The target is myoneurin from Cacopsylla melanoneura, possibly a single domain of it, with this sequence: MPPASPLMGNNIRGSSVQYTCVHCAAFSTPDIDAMVSHCKSCPYMPRPDAYRCKYVCNVCTYGAYKIAAIKAHIFSHTGEKPFKCDFCEYACANKCSLSMHVRINH

Its site combines helices and loops, offering nonpolar side chains such as methionine, isoleucine and alanine alongside polar and positively charged ones. The binder is a helical minibinder of 83 residues, which starts as: SPARERELRRQVAAITRIIEFMADTAPPAREMVDAYREAKRLQRQLKRDFPDSAEAARILRVFDDTLEEIIEAHGIERLLAAQ

At the start, binder helix 1 meets target Y90, A93, N94, S97 and M100, and the loop after it touches target H73. Binder helix 3 runs from target I104, R103 and M100 past C96 to K66 and A69. All structures and changes in binding here are computed, and none has been checked by measurement. Each trial edits the best design so far, called the incumbent, and is compared with it.

Would you expect L79W to push the binder's affinity up or down? Neither, according to the prediction. Binder L79, in helix 4, has no lasting contact with the target, while the larger tryptophan reaches target R52. An aromatic ring can lie favorably against arginine, but this added contact brings no evident benefit, and the starting design remains the incumbent.

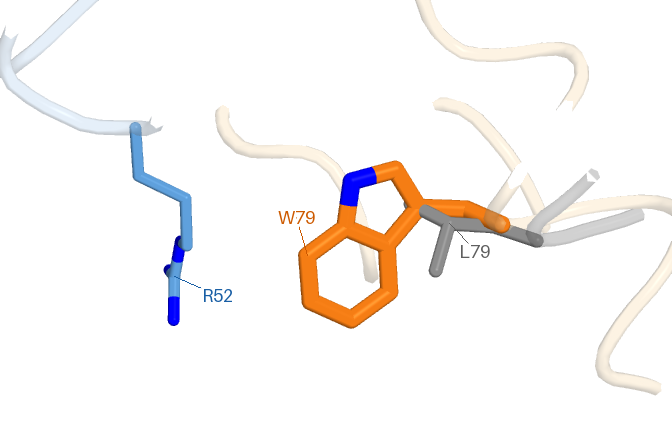
L79W beside target R52, with the old binder overlaid on the new pose, the old side chain in gray, the new one in orange and target residues in blue. The close-ups each come from a single predicted structure, whose polar contacts are dashed; the discussion ignores those that don't recur across predictions.

Is the variant with D24Y and T66V predicted to bind more strongly? No, it appears to bind much more weakly. Binder D24, in helix 1, rests against target A93 and hydrogen-bonds to S97 and the backbone of N94, whereas tyrosine only grazes target A72, H73 and S76. In helix 3, valine keeps T66's contact with target M100 but loses C96, as does binder I70. Either disruption could be responsible, and neither edit is kept.

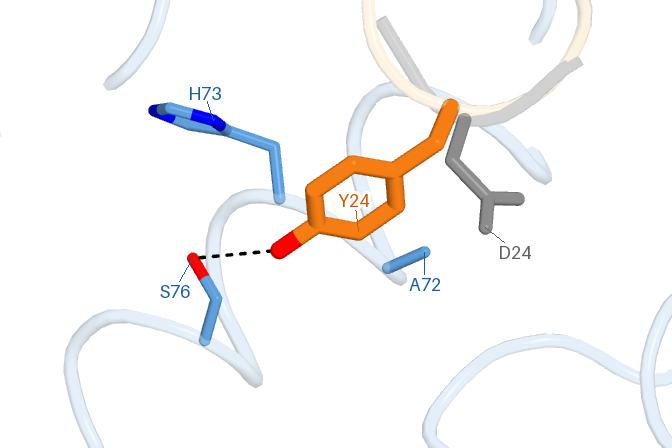
D24Y with target A72, H73 and S76, the old binder overlaid on the new pose.

What's the likely effect of E20D? A predicted loss in binding. Binder E20, in helix 1, both lies against target Y90 and hydrogen-bonds to it. Aspartate, one methylene shorter, keeps that bond and adds another to target S97, but gives up the packing. This suggests that glutamate's reach along the tyrosine is worth more than the extra bond, and E20 stays.

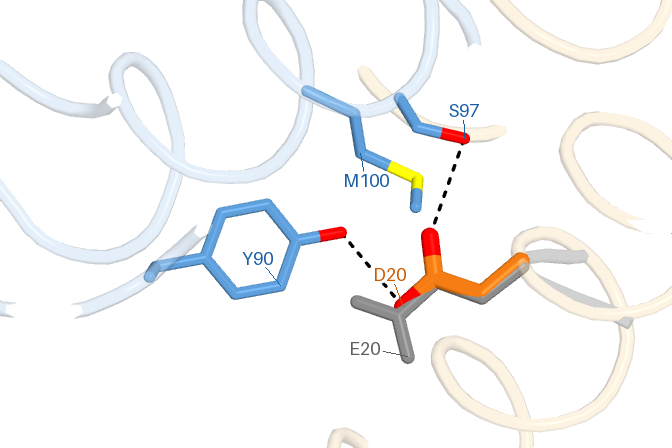
E20D among target Y90, S97 and M100.

Do I59E and E72M together move the predicted affinity up or down? Down, by a long way. In binder helix 3, I59 sits against target I104 and E72 only brushes target K66. The variant cannot be placed reliably on the target, so its contacts are unknown. Putting a charge into a nonpolar contact is a plausible cause, though the trial does not separate the edits. Both are dropped.

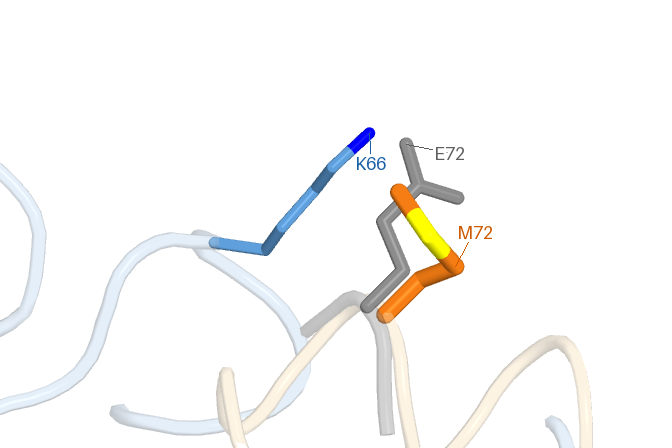
E72M near target K66, with the variant overlaid on the earlier design's pose.

Is a binder carrying Q11R and H74F expected to hold the target more tightly? Yes, it is predicted to bind more strongly. Binder position 11, in helix 1, has no stable target contact before or after, and position 74, in helix 3, touches target A69 with either ring. Phenylalanine may suit alanine's methyl group better than the more polar histidine does, but the contacts do not reveal which edit helps. Both pass into the new incumbent.

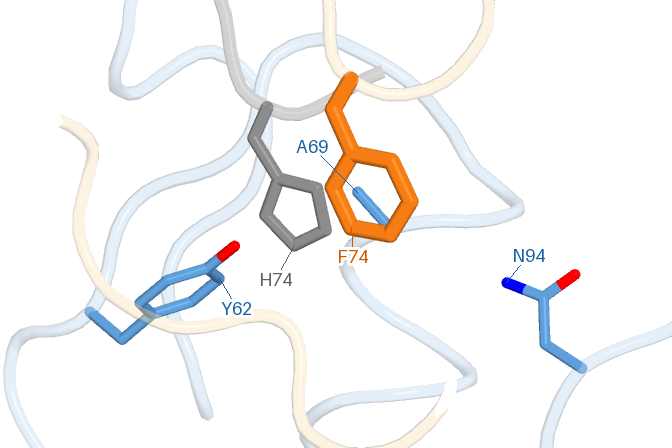
H74F with target Y62, A69 and N94.

What is R58A likely to do? It gives a predicted gain in binding. In the incumbent, binder R58 of helix 3 hydrogen-bonds to the backbone of target R103 and I104, while alanine makes no lasting contact. Elsewhere, binder T25 gains target S76, F74 gains target A68, A26 trades target A72 for A69, and E69 loses its packing against target C96. Removing a long, positive side chain near a target arginine may let the binder settle more comfortably. R58A joins the incumbent.

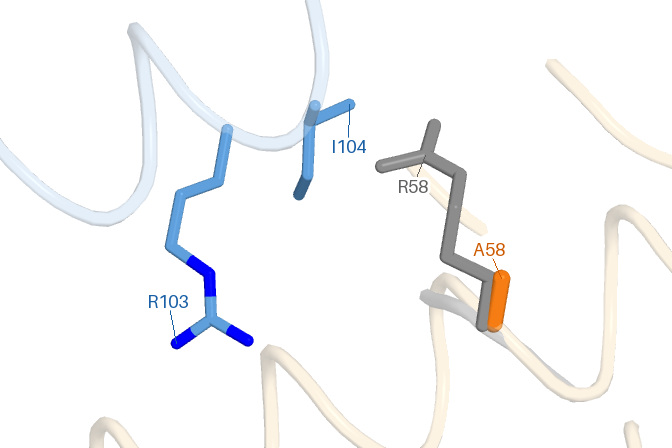
R58A beside target R103 and I104.

Which way would you expect T25E and F74Y to move affinity? Down, in the prediction. Binder T25, at the end of helix 1, rests on target S76, but glutamate only skims target H73 and S76. Tyrosine at binder position 74 keeps target A68 and A69 and adds a hydrogen bond to target N94. The lost packing or the cost of partly burying a hydroxyl may outweigh that bond. The incumbent stands.

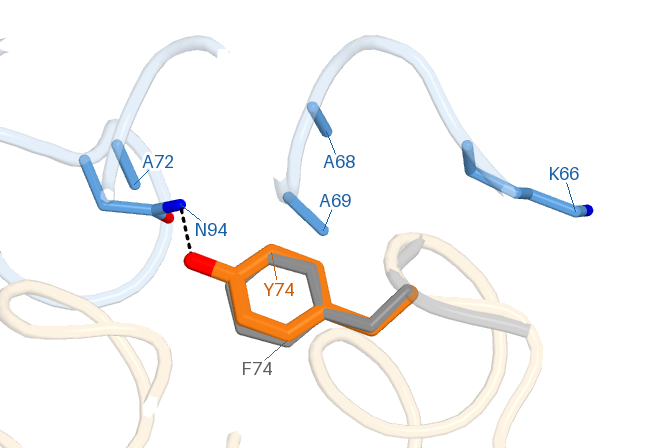
F74Y with target K66, A68, A69, A72 and N94.

Is the F74K variant predicted to bind more strongly? No, it appears far weaker. Lysine still touches target A69 but loses A68, and binder T25 comes away from target S76. Two alanines offer nothing to offset a charge, so a broad nonpolar ring probably suits them better than a flexible, charged chain. F74 is retained.

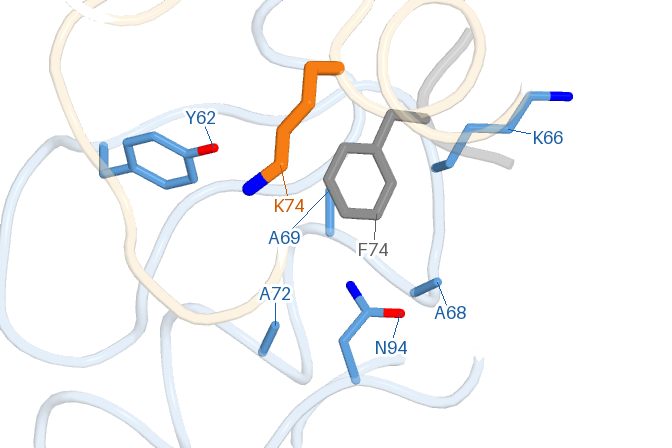
F74K with target A68, A69 and their neighbors.

What's the likely result of pairing E20D with E69S? A large predicted loss in binding. Binder D20 again hydrogen-bonds to target Y90 without packing against it, and serine gives up the faint touch that binder E69, in helix 3, makes on target C96. Binder I70 also loses target C96, and F74 loses target A68. E20D alone costs less, which hints that E69S adds harm, although that comparison involves an earlier incumbent. Neither edit is kept.

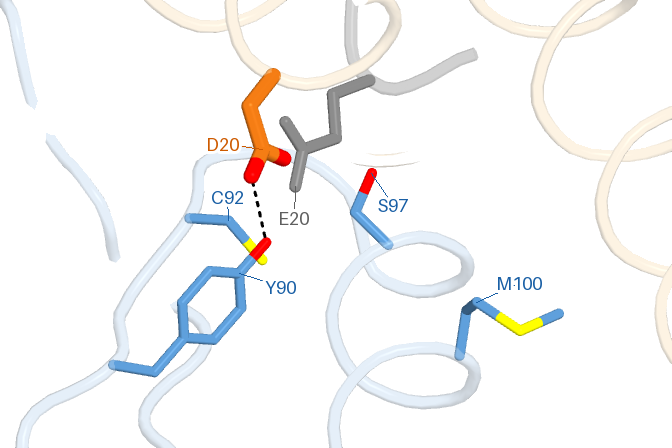
E20D with target Y90, C92, S97 and M100.

Does I70K raise or lower the modelled affinity? It lowers it sharply. Both side chains reach target C96 from binder helix 3, and binder E69 now packs there too, but T66 loses target C96 and F74 loses target A68. Lysine seems a poor substitute for a branched hydrocarbon here, perhaps because accommodating its charge shifts the helix. The incumbent keeps I70.

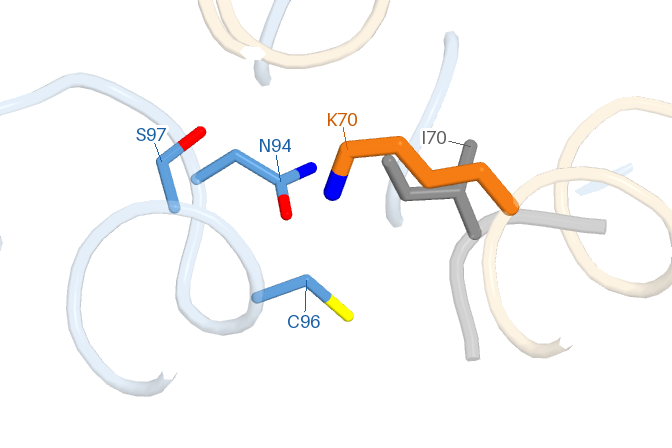
I70K beside target N94, C96 and S97.

Are T25S and V33I predicted to strengthen binding? No, the variant appears comparable. Serine lacks threonine's methyl group, and binder position 25 exchanges its packing against target S76 for a backbone hydrogen bond to target H73. Binder position 33, in helix 2, makes no persistent target contact in either form. These conservative edits may cost little or offset each other, and the incumbent is unchanged.

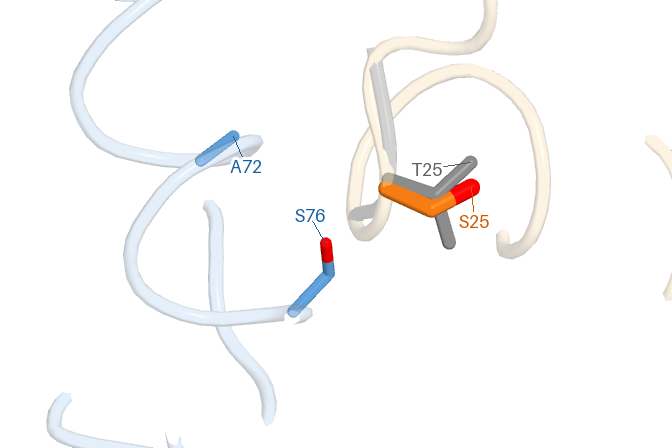
T25S near target A72 and S76.

What should we expect from D24N with F74I? A large loss in computed binding. At binder position 24, asparagine keeps the hydrogen bonds to target S97 and the N94 backbone, but loses both the bond and the packing with target A93. Isoleucine at position 74 replaces firm contact on target A68 and A69 with glancing touches on R52, Y62, Y65 and A69. Contacts also shift around binder T25, A26, E69 and E72. Aspartate's two acceptor oxygens and phenylalanine's flat ring may both matter, and both residues stay.

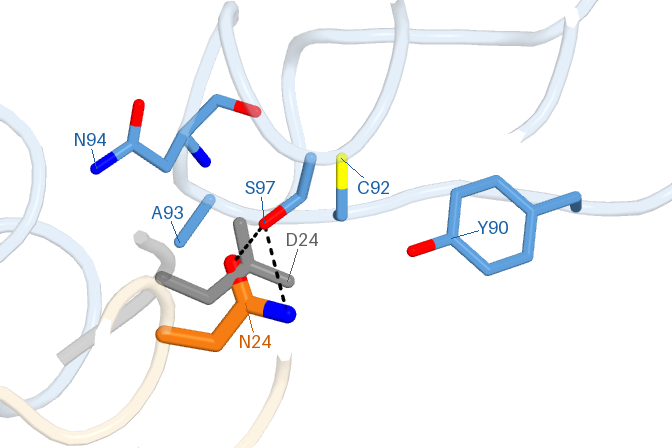
D24N with target Y90, C92, A93, N94 and S97.

In your view, does R9I send affinity up or down? Far down, by the prediction. Binder R9, in helix 1, only grazes target I104, yet with isoleucine there the model finds no dependable bound arrangement. So faint a contact does not explain the result. The edit is discarded.

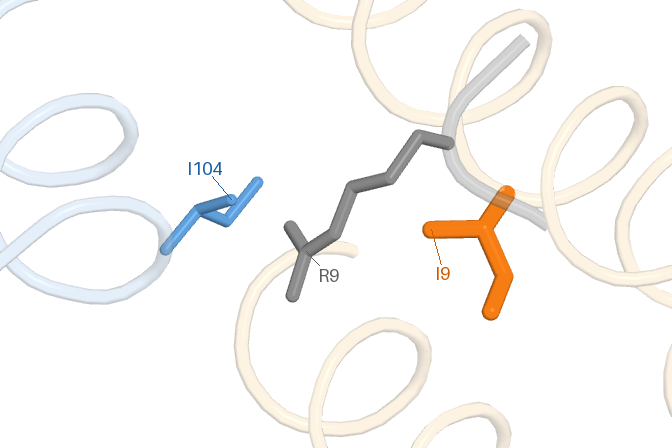
R9I near target I104, with the variant overlaid on the earlier design's pose.

Is the variant with V12Y and E69Y predicted to bind more strongly? No, it appears to bind more weakly. Binder V12, in helix 1, and E69 only just reach target I104 and C96, respectively. The new Y12 packs against target I104, Y69 against target K95 and C96, and binder L79 picks up target R52. These added contacts do not account for the decline, and they show that more contact need not make a better design. The incumbent holds.

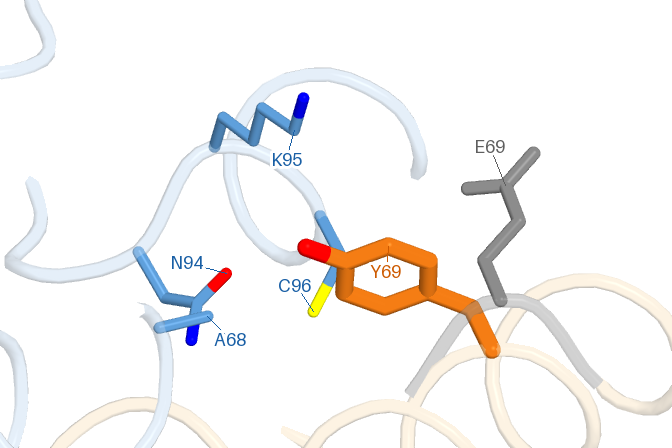
E69Y with target A68, N94, K95 and C96.

What's the likely effect of V12H? A large predicted loss in binding. Histidine touches target I104 as lightly as valine does, but binder I59 loses its hold on that residue. Farther away, binder T25 leaves target S76, and A26 moves from target A69 to A72. A larger, polar ring may disturb how the binder sits without supplying useful packing of its own. V12 stays.

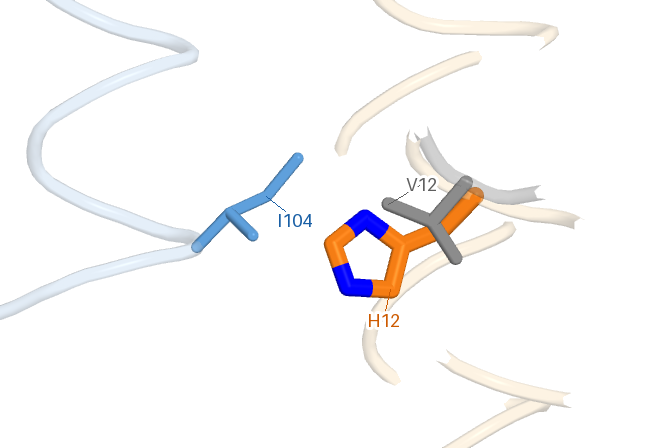
V12H beside target I104.

Would V62W and G75Y together push affinity up or down? Steeply down, the prediction says. Binder V62, in helix 3, nestles among target M100, R103 and I104, while G75, in the following loop, brushes target Y65 and K66. No trustworthy pose emerges for the variant. Tryptophan may overfill valine's space, or the loop may need glycine's flexibility, and the trial cannot distinguish these. Both edits are dropped.

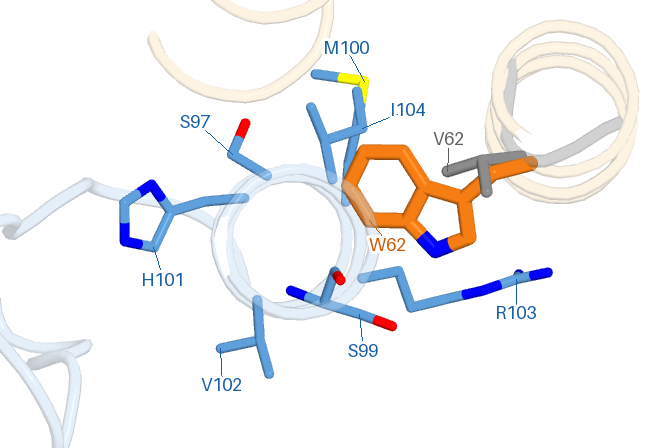
V62W near target M100, R103 and I104, with the variant overlaid on the earlier design's pose.

Is E72Q predicted to tighten binding? No, it appears comparable. In the incumbent, binder E72 of helix 3 hydrogen-bonds through its backbone to target K66, which glutamine touches only lightly. Neither that bond nor the negative charge seems to contribute much, and the incumbent remains.

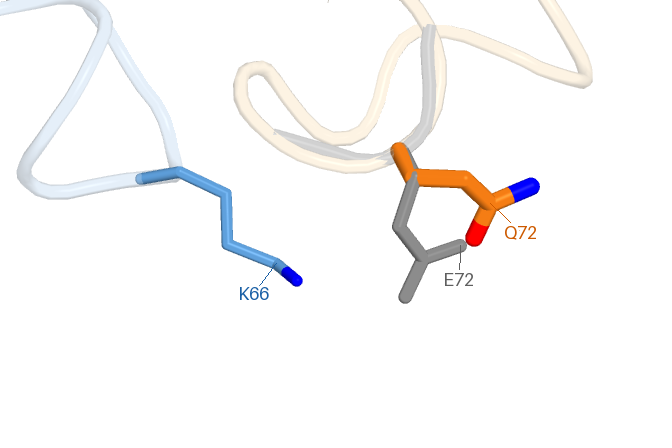
E72Q beside target K66.

The best design overall carries Q11R, R58A and H74F. It is predicted to bind far better than the start, and its interface is modelled with confidence. Its sequence is: SPARERELRRRVAAITRIIEFMADTAPPAREMVDAYREAKRLQRQLKRDFPDSAEAAAILRVFDDTLEEIIEAFGIERLLAAQ

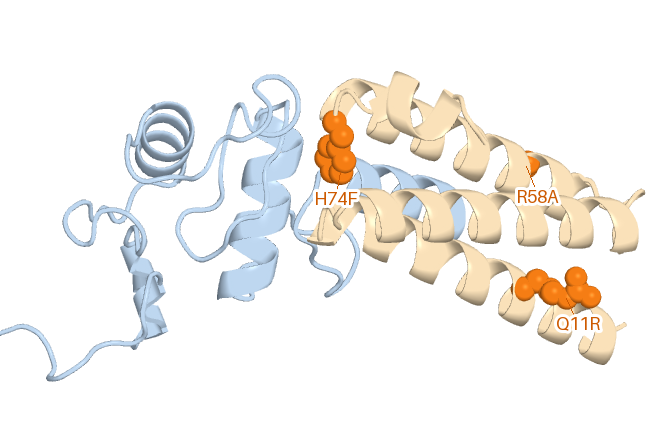
The whole final complex, with the target in pale blue, the binder in pale orange and the side chains changed by Q11R, R58A and H74F as orange spheres.

The predictions favor a binder that covers target C96, M100 and I104 with a largely nonpolar face, supplied here by I19, I59, V62, F63, T66 and I70, with binder D65 forming a salt bridge to target R103. On helix 1, they favor glutamate at position 20, long enough to lie against target Y90, and aspartate at 24, bonding to target S97 and the backbone of A93 and N94, although the trials at 24 all involve a second edit. Small residues at binder positions 25 and 26 fit against target S76, A69 and H73. Phenylalanine at 74, over target A68 and A69, features in the best designs, and alanine is preferred to arginine at 58.

The predictions disfavor lysine at binder position 70 or 74, aspartate at 20, histidine at 12 and isoleucine at 9. Paired edits suggest, less firmly, avoiding a charge at 59 and extra bulk at 62 or 75. Overall, they favor preserving the close nonpolar fit and the acidic anchors over reaching for extra contacts with larger side chains.